Interviewer: What surface does the nanobody cover on this target, a DUF1934 domain-containing protein from Streptococcus?

The target sequence is: MQIHLRNEIDLDGQREVIDQTHPVDVTEKNGFSYFIFVNEEKERVVIKCNDQELIMTRFSSPKSVLRFHREVQALVTIPTPMGIQHFMTKTSKFIFDKTNHSIKLDYVLKQPDSESQNIFAKYQLELTWF

The starting nanobody is: QVQLVESGGGLVQAGGSLRLSCAASGRTFRIFLMGWFRQAPGKEREFVAAINRRSDITYYADSVKGRFTISRDNAKNTVYLQMNSLKPEDTAVYYCAAVTLLIDGPGLDWFEYWGQGTQVTVSS

Folding the sequences together gives this model.
């Protein structure tokens, strides 16, 4: 089974597309779907999702955890050489379609507790598996 | 994919000032955080200052607060470190660093890039 990941990224009007395909193990447990693959850096990646939320864990050193929720903003923590940086994901589209084997997320990355639209980037992520 | 070039180092007397510059090139639109580190002989590299993409958040090491100011010119892809009231203890090689946001397909990723360094020497 293969997973195809396409992410369209908008950083202040500059567009980039990430387009990747990996061999994937797909399992279901306790009402969650799990997608398990190895990235090009040879790190294990686990995607855990249901109809409400998606959690991506990249087993790097230190590990990276990215959270998305249909209705609430989710915390993201990024360890950098300049200290741990905190962001929020705000998800405007969350579609988990098990029948057509697709996941679609439209989201932004922003600073926590911002009163203005302090958006760093806008994303359109599509996952398909086949 | 990002290259960083520092400039503005040199010899200065204690109490003097220097302004360091770091010009970024390549895929600079991915940079979300830029900053400065320094390394004195026989010591580990230490954090000095950082600034985010929008220039609305700055970070400083306690040892430089009130003396150093970081700023950014996004049109030139350049970050600056204004160093005032310099002390002999500020003598070091100063390195520019950048952190990029990149989503490889499964998640949010980051990369770090480093300049070659510029020597700052503060004489008494």
């Amino acid at each position: 089974m293969q997973i195809h990941l396409r992410n369209e990224i908008d950083l202040d009007g500059q567009r980039e597309v990430i387009d990747q395909t990996h061999p994937v193990d797909v399992t279901e447990k306790n009402g969650f779907s799990y997608f398990i693959f190895v990235n090009e850096e040879k790190e294990r990646v686990v995607i855990k999702c249901n109809d409400q939320e998606l959690i991506m864990t990249r087993f790097s050193s230190p590990k990276s955890v990215l959270r998305f929720h249909r209705e609430v903003q989710a915390l993201v923590t990024i360890p950098t050489p300049m200290g741990i940086q905190h962001f929020m994901t705000k998800t405007s589209k969350f579609i988990f379609d098990k029948t057509n084997h697709s996941i679609k997320l439209d989201y932004v990355l922003k600073q926590p507790d911002s009163e203005s639209q302090n958006i760093f980037a806008k994303y359109q992520l599509e996952l398909t598996w086949f | 994919q990002v290259q960083l070039v520092e400039s503005g180092g040199g010899l200065v007397q204690a109490g003097g000032s220097l302004r360091l510059s770091c010009a970024a090139s390549g895929r600079t639109f991915r940079i979300f955080l830029m900053g400065w580190f320094r390394q004195a002989p026989g010591k580990e590299r230490e954090f000095v200052a950082a600034i985010n993409r929008r220039s609305d958040i700055t970070y400083y090491a306690d040892s430089v607060k009130g003396r150093f100011t970081i700023s950014r010119d996004n049109a030139k892809n350049t970050v600056y470190l204004q160093m005032n009231s310099l002390k002999p203890e500020d003598t070091a090689v100063y390195y520019c660093a950048a952190v990029t946001l990149l989503i490889d397909g499964p998640g949010l990723d980051w990369f770090e890039y480093w300049g070659q360094g510029t020597q700052v020497t503060v004489s008494s």

Designer: It covers a largely hydrophobic face of strands and adjoining loops, bordered by polar and charged residues. All structures and binding outcomes here are computed predictions, not experimental measurements. Numbering runs sequentially along each chain, without an antibody scheme.

Interviewer: Take the nanobody replacements F32→W + P106→S. In CDR1, F32 rests against target Q85 and F87; in CDR3, P106 meets target F37 and V45. What happens?

Designer: The predicted effect is strongly positive, and this variant becomes the baseline, the design to beat. W32 hydrogen-bonds to target Q85 and contacts F87, Q111 and F120, while S106 only grazes the target. Broader aromatic contact or a more flexible loop could help, but neither replacement is isolated.

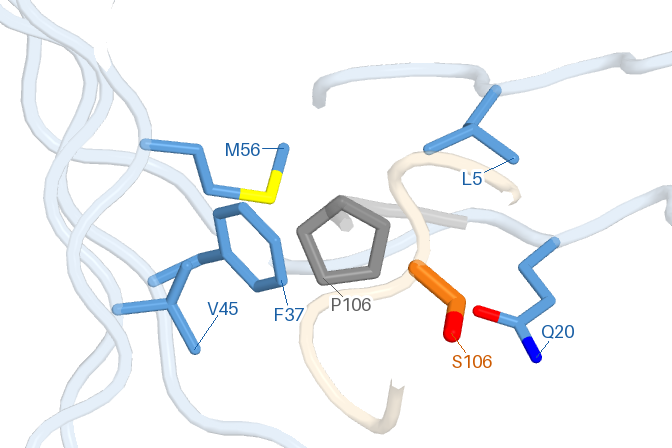
P106→S near target L5, Q20, F37, V45 and M56, with the old side chain gray, the new one orange and target residues blue. Each close-up shows one of several predicted models, with close polar atoms joined by dashes; the discussion ignores those that don't recur across predictions.

Interviewer: What about F29→L + L101→T? F29 in CDR1 lies against target L11, Q14 and E16, and L101 in CDR3 against I78 and F87.

Designer: Here the predicted effect is strongly negative, and no reliable binding position emerges. Both replacements shrink hydrophobic side chains, which may cost packing, but either could be responsible.

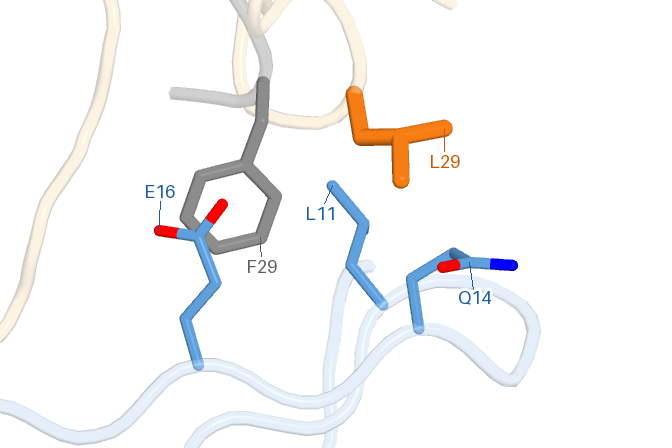
F29→L beside target L11, Q14 and E16.

Interviewer: And L102→A, where the CDR3 leucine just brushes target I18?

Designer: The predicted effect is neutral, so the baseline stays. Alanine makes no consistent target contact, suggesting that the leucine contributes little.

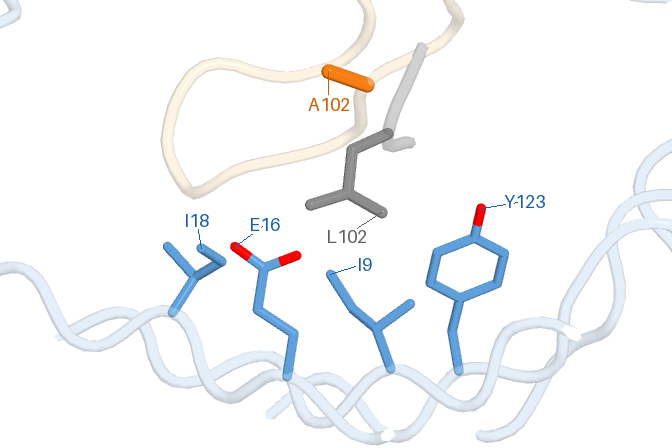
L102→A near target I9, E16, I18 and Y123.

Interviewer: How does R54→K + I103→Y fare? R54 in CDR2 forms a salt bridge with target D12, touches N118 and hydrogen-bonds to the I119 backbone. I103 in CDR3 sits against target L66, L109 and Y123.

Designer: The pair has a negative predicted effect. Lysine keeps only the N118 contact, while tyrosine retains isoleucine's partners and adds target I9. Losing arginine's polar bonds is a plausible cause, though tyrosine's bulk may matter too.

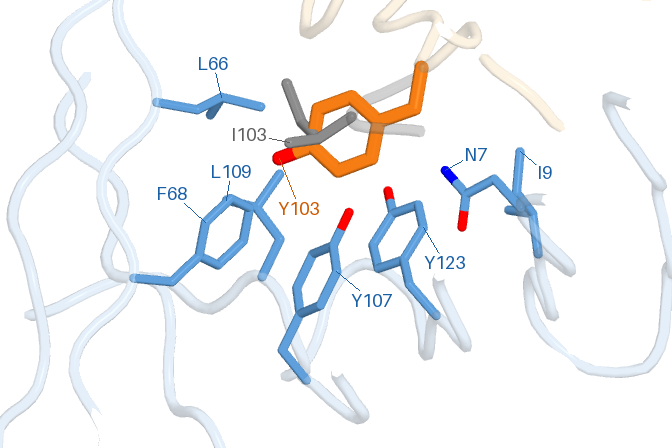
I103→Y among target N7, I9, L66, Y107, L109 and Y123.

Interviewer: D104 in CDR3 leans on target I18. What does D104→A do?

Designer: Its predicted effect is strongly negative. Alanine still touches I18, so the contacts don't explain it. Aspartate's charge or its influence on loop shape may be important.

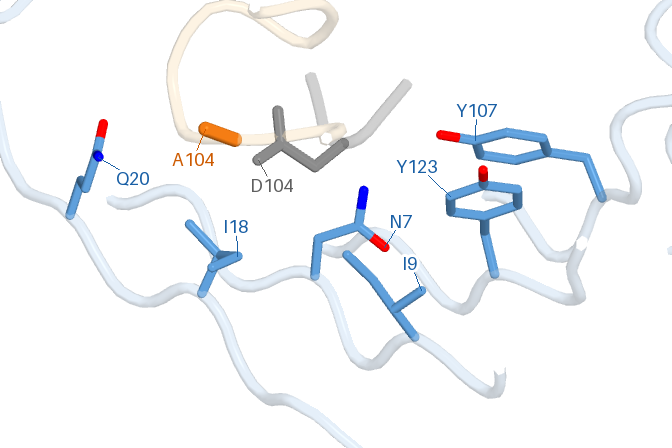
D104→A near target N7, I18, Q20 and Y123.

Interviewer: G107, also in CDR3, only skims target M56 and R58. What about G107→A?

Designer: That methyl group has a large negative predicted effect. Alanine presses against target R58, and elsewhere nanobody D56 loses its hydrogen bond to target N118. The loop may need glycine's small size or backbone freedom.

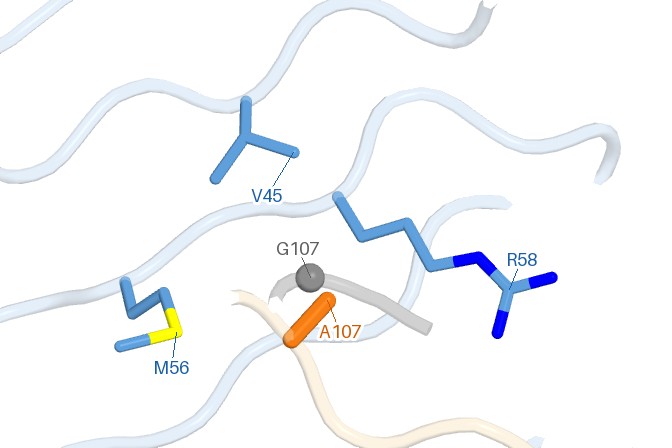
G107→A beside target V45, M56 and R58.

Interviewer: Consider Y59→F + E112→P. Y59 in CDR2 hydrogen-bonds to target Q85, and E112 in CDR3 touches P81.

Designer: Together their predicted effect is strongly negative. Without the hydroxyl, F59 hardly reaches Q85, and P112 has no stable target contact. Nanobody L33 also loses target Q85, and framework F37 loses M82. The missing hydrogen bond or proline's backbone constraint could be responsible.

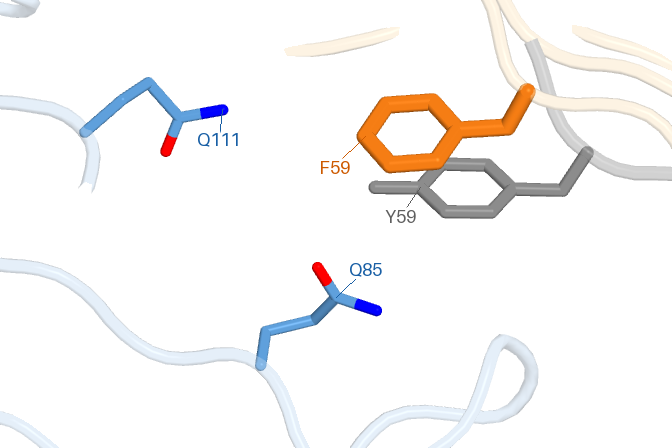
Y59→F near target Q85 and Q111.

Interviewer: A50 in CDR2 lies against target M82. How does A50→I do?

Designer: The predicted effect is strongly negative, with no dependable pose. Nanobody L33, F37 and F47 also surround M82 in the starting design, so a branched side chain probably crowds the methionine.

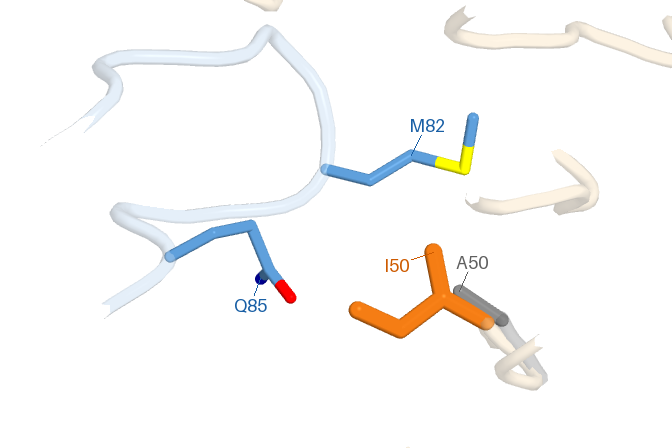
A50→I laid onto the baseline's pose, with target M82 and Q85.

Interviewer: And L33→G, at a CDR1 leucine contacting target M82 and Q85?

Designer: A large negative effect is predicted. Glycine scarcely touches M82, and framework W114 loses target P81. Removing the leucine probably opens a gap beside the methionine and loosens neighboring contacts.

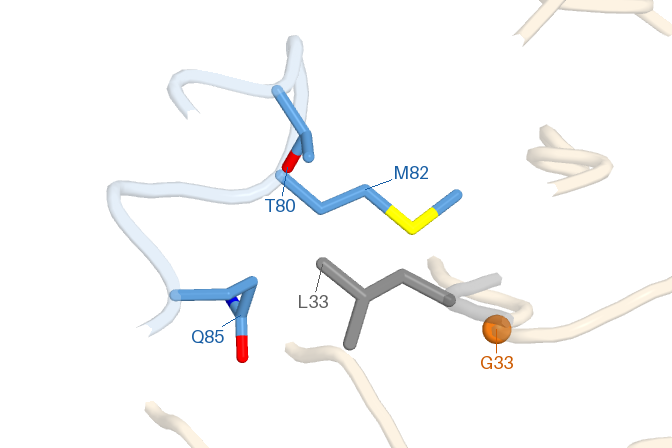
L33→G beside target T80, M82 and Q85.

Interviewer: What about I103→R, where isoleucine meets target L66, L109 and Y123?

Designer: The predicted effect is strongly negative, and the nanobody cannot be placed with confidence. A long, charged side chain likely fits poorly among those hydrophobic neighbors.

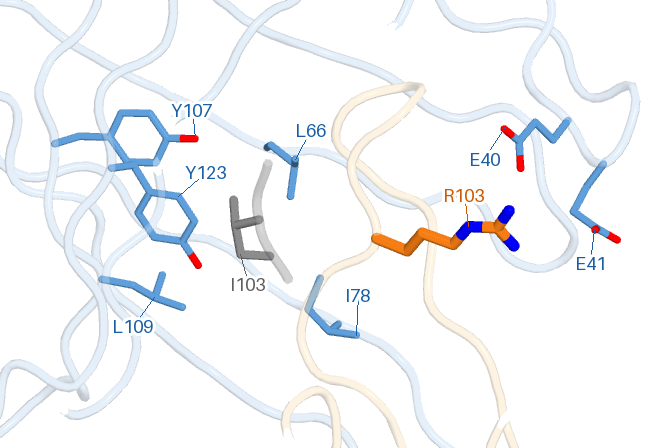
I103→R laid onto the baseline's pose, near target E40, E41, L66, L109 and Y123.

Interviewer: Take W32→L + S106→V. W32 hydrogen-bonds to target Q85 and contacts F87, Q111 and F120; S106 lightly touches target L5, Q20, F37 and N39.

Designer: For this pair, the predicted effect is strongly negative. L32 contacts Q85, F87 and F120 without the hydrogen bond, and V106 nestles against target L5, F37 and V45. Nanobody F29 loses target E16, and W110 loses P79. Losing the aromatic ring or adding bulk at 106 may shift the fit.

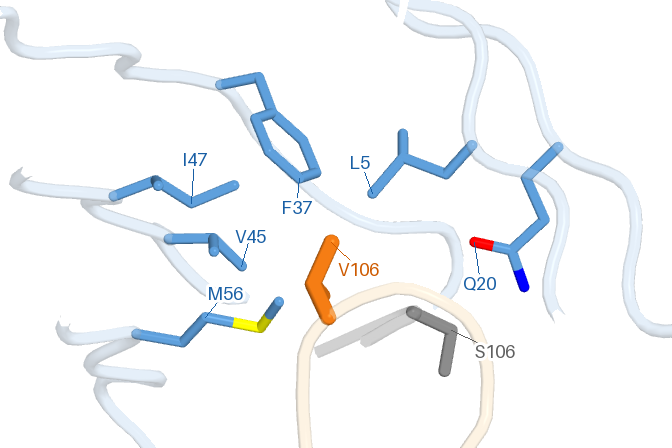
S106→V among target L5, Q20, F37, V45 and M56.

Interviewer: And W32→V + L33→H? W32 has those same partners, and L33 rests on target M82 and Q85.

Designer: The predicted effect is strongly negative, leaving no trustworthy pose. Valine removes an aromatic surface and histidine brings polarity beside the methionine; either might disrupt packing.

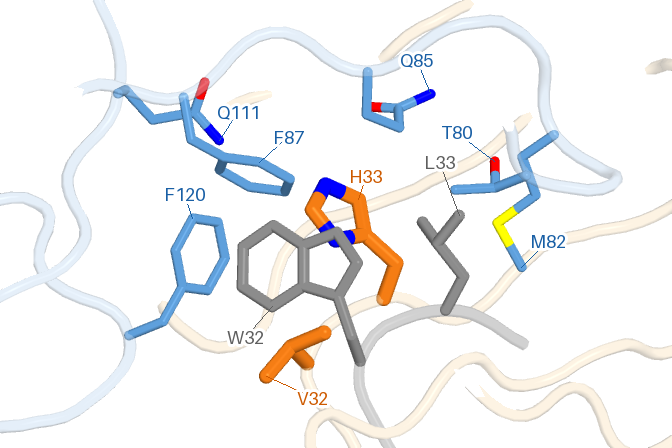
W32→V + L33→H near target M82, Q85, F87, Q111 and F120.

Interviewer: What follows from D104→S + W110→I? In CDR3, D104 touches target I18, and W110 covers I78 and P79.

Designer: A negative predicted effect. S104 only grazes target N7 and I18, and I110 keeps I78 but loses P79. Both the missing charge and the smaller hydrophobic surface could contribute.

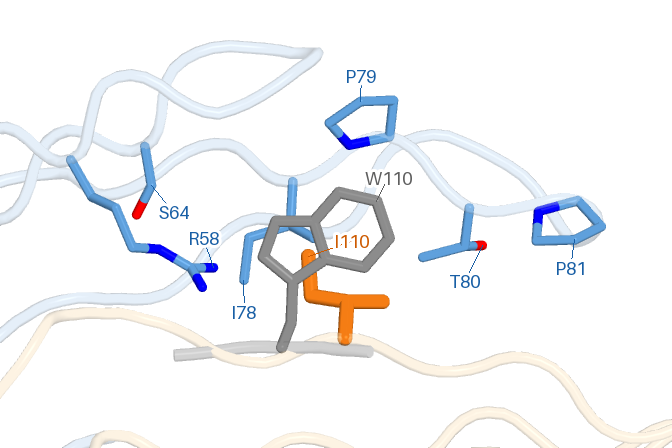
W110→I near target R58, S64, I78 and P79.

Interviewer: F29 lies against target L11, Q14 and E16. How about F29→H?

Designer: The predicted effect is positive, making this the new baseline. Histidine retains L11 and Q14 and hydrogen-bonds to E16, so a polar ring seems suited to this partly polar edge. Nanobody W32 also shifts, gaining packing with target I78, T80 and Q85 while losing Q111.

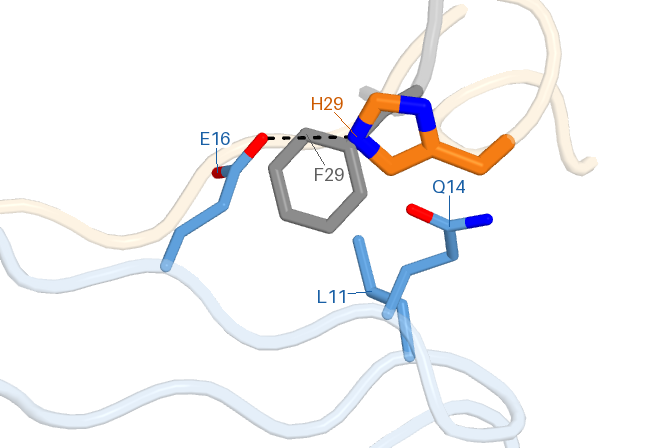
F29→H beside target L11, Q14 and E16.

Interviewer: W32 now contacts target I78, T80, Q85, F87 and F120. What does W32→F do?

Designer: Restoring phenylalanine has a positive predicted effect, and the baseline takes it on. F32 keeps the same partners, while nanobody L33 gains target T80. The smaller ring may fit more comfortably. This suggests that S106 drove the first gain, although H29 has since changed the context.

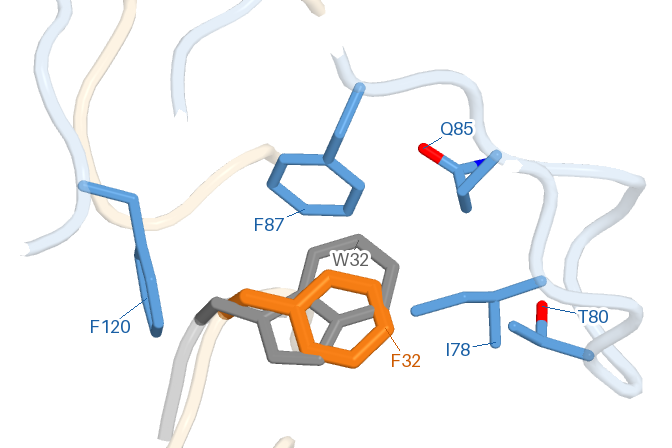
W32→F among target I78, T80, Q85, F87 and F120.

Interviewer: Consider L101→Y + I103→V. L101 touches target I78, F87, L109 and F120, and I103 touches L66 and Y123.

Designer: The predicted effect comes out strongly negative. Y101 hydrogen-bonds to target Y123 but loses I78 and F87. V103 keeps its partners and adds a backbone hydrogen bond to target N7. The new bonds apparently cannot compensate for altered hydrophobic packing, though the replacements aren't separated.

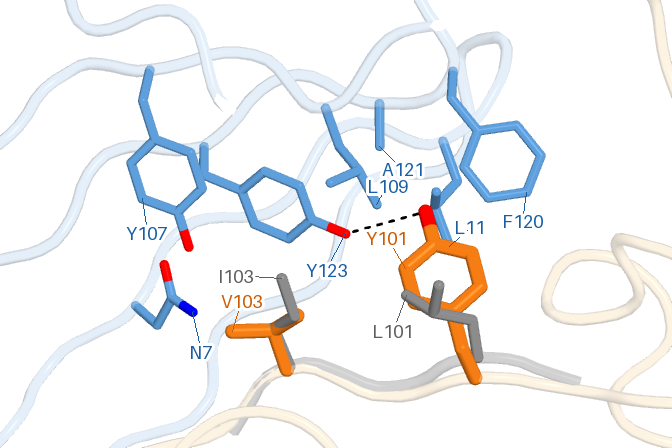
L101→Y + I103→V near target N7, L109, F120 and Y123.

Interviewer: And I103→T + D104→G? I103 meets target L66 and Y123, while D104 touches I18 and, in this baseline, forms a salt bridge with R58.

Designer: Their combined predicted effect is strongly negative. Both new residues make only faint contact, the salt bridge disappears, and nanobody G105 loses its backbone hydrogen bond to target Q20. The loop probably loses hydrophobic and electrostatic support together.

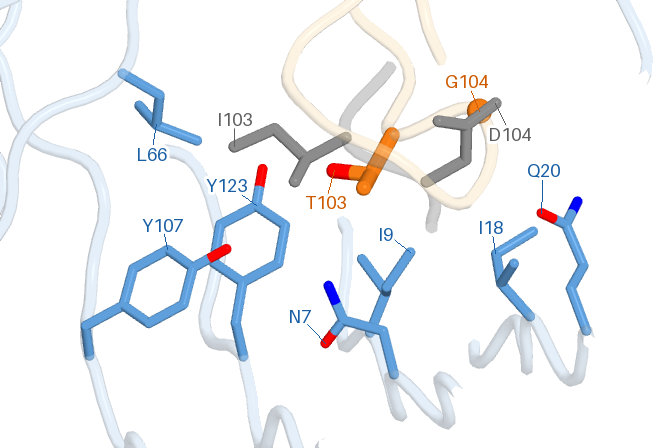
I103→T + D104→G near target N7, I18, Q20, L66 and Y123.

Interviewer: W110 spans target P62, S64, I78 and P79 and hydrogen-bonds to the P79 backbone. What about W110→K?

Designer: It has a large negative predicted effect. Lysine retains I78 and the hydrogen bond but loses the other packing. A narrow, charged chain seems a poor substitute for the broad ring.

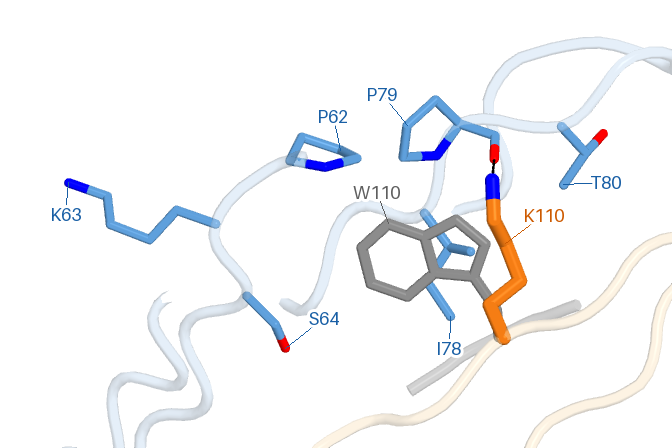
W110→K beside target P62, S64, I78 and P79.

Interviewer: Which design is best overall?

Designer: The one carrying F29→H + P106→S, with F32 restored. Its predicted binding is far better than the starting design's, and its interface is modelled with confidence. S106 now hydrogen-bonds to target N39.

Its sequence is: QVQLVESGGGLVQAGGSLRLSCAASGRTHRIFLMGWFRQAPGKEREFVAAINRRSDITYYADSVKGRFTISRDNAKNTVYLQMNSLKPEDTAVYYCAAVTLLIDGSGLDWFEYWGQGTQVTVSS

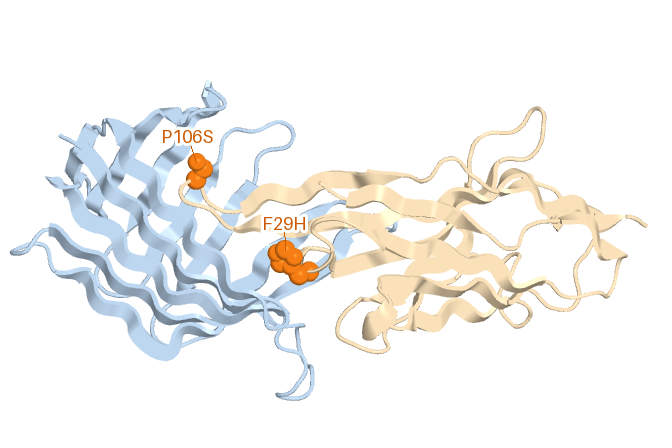
The whole final complex, with the target pale blue, the nanobody pale orange and side chains that differ from the start as orange spheres.

Interviewer: What does this target want from a binder?

Designer: The predictions favor closely fitted hydrophobic side chains: nanobody F32 and L101 against target I78, F87 and F120, I103 against L66 and Y123, and W110 over I78 and P79. Around target M82, they favor L33 and a small A50, alongside framework F37 and F47.

At the polar margins, they favor H29 by target E16 and an acidic D104 near R58. Serine at 106 and the hydrogen-bonding R54 and Y59 also look worth keeping, though their evidence comes from paired replacements. Position 102 tolerates alanine.

They argue against added bulk at 50 or 107, positive charge at 103 or 110, stripping the side chain from 33 or the carboxylate from 104, and trading hydrophobic fit for extra hydrogen bonds.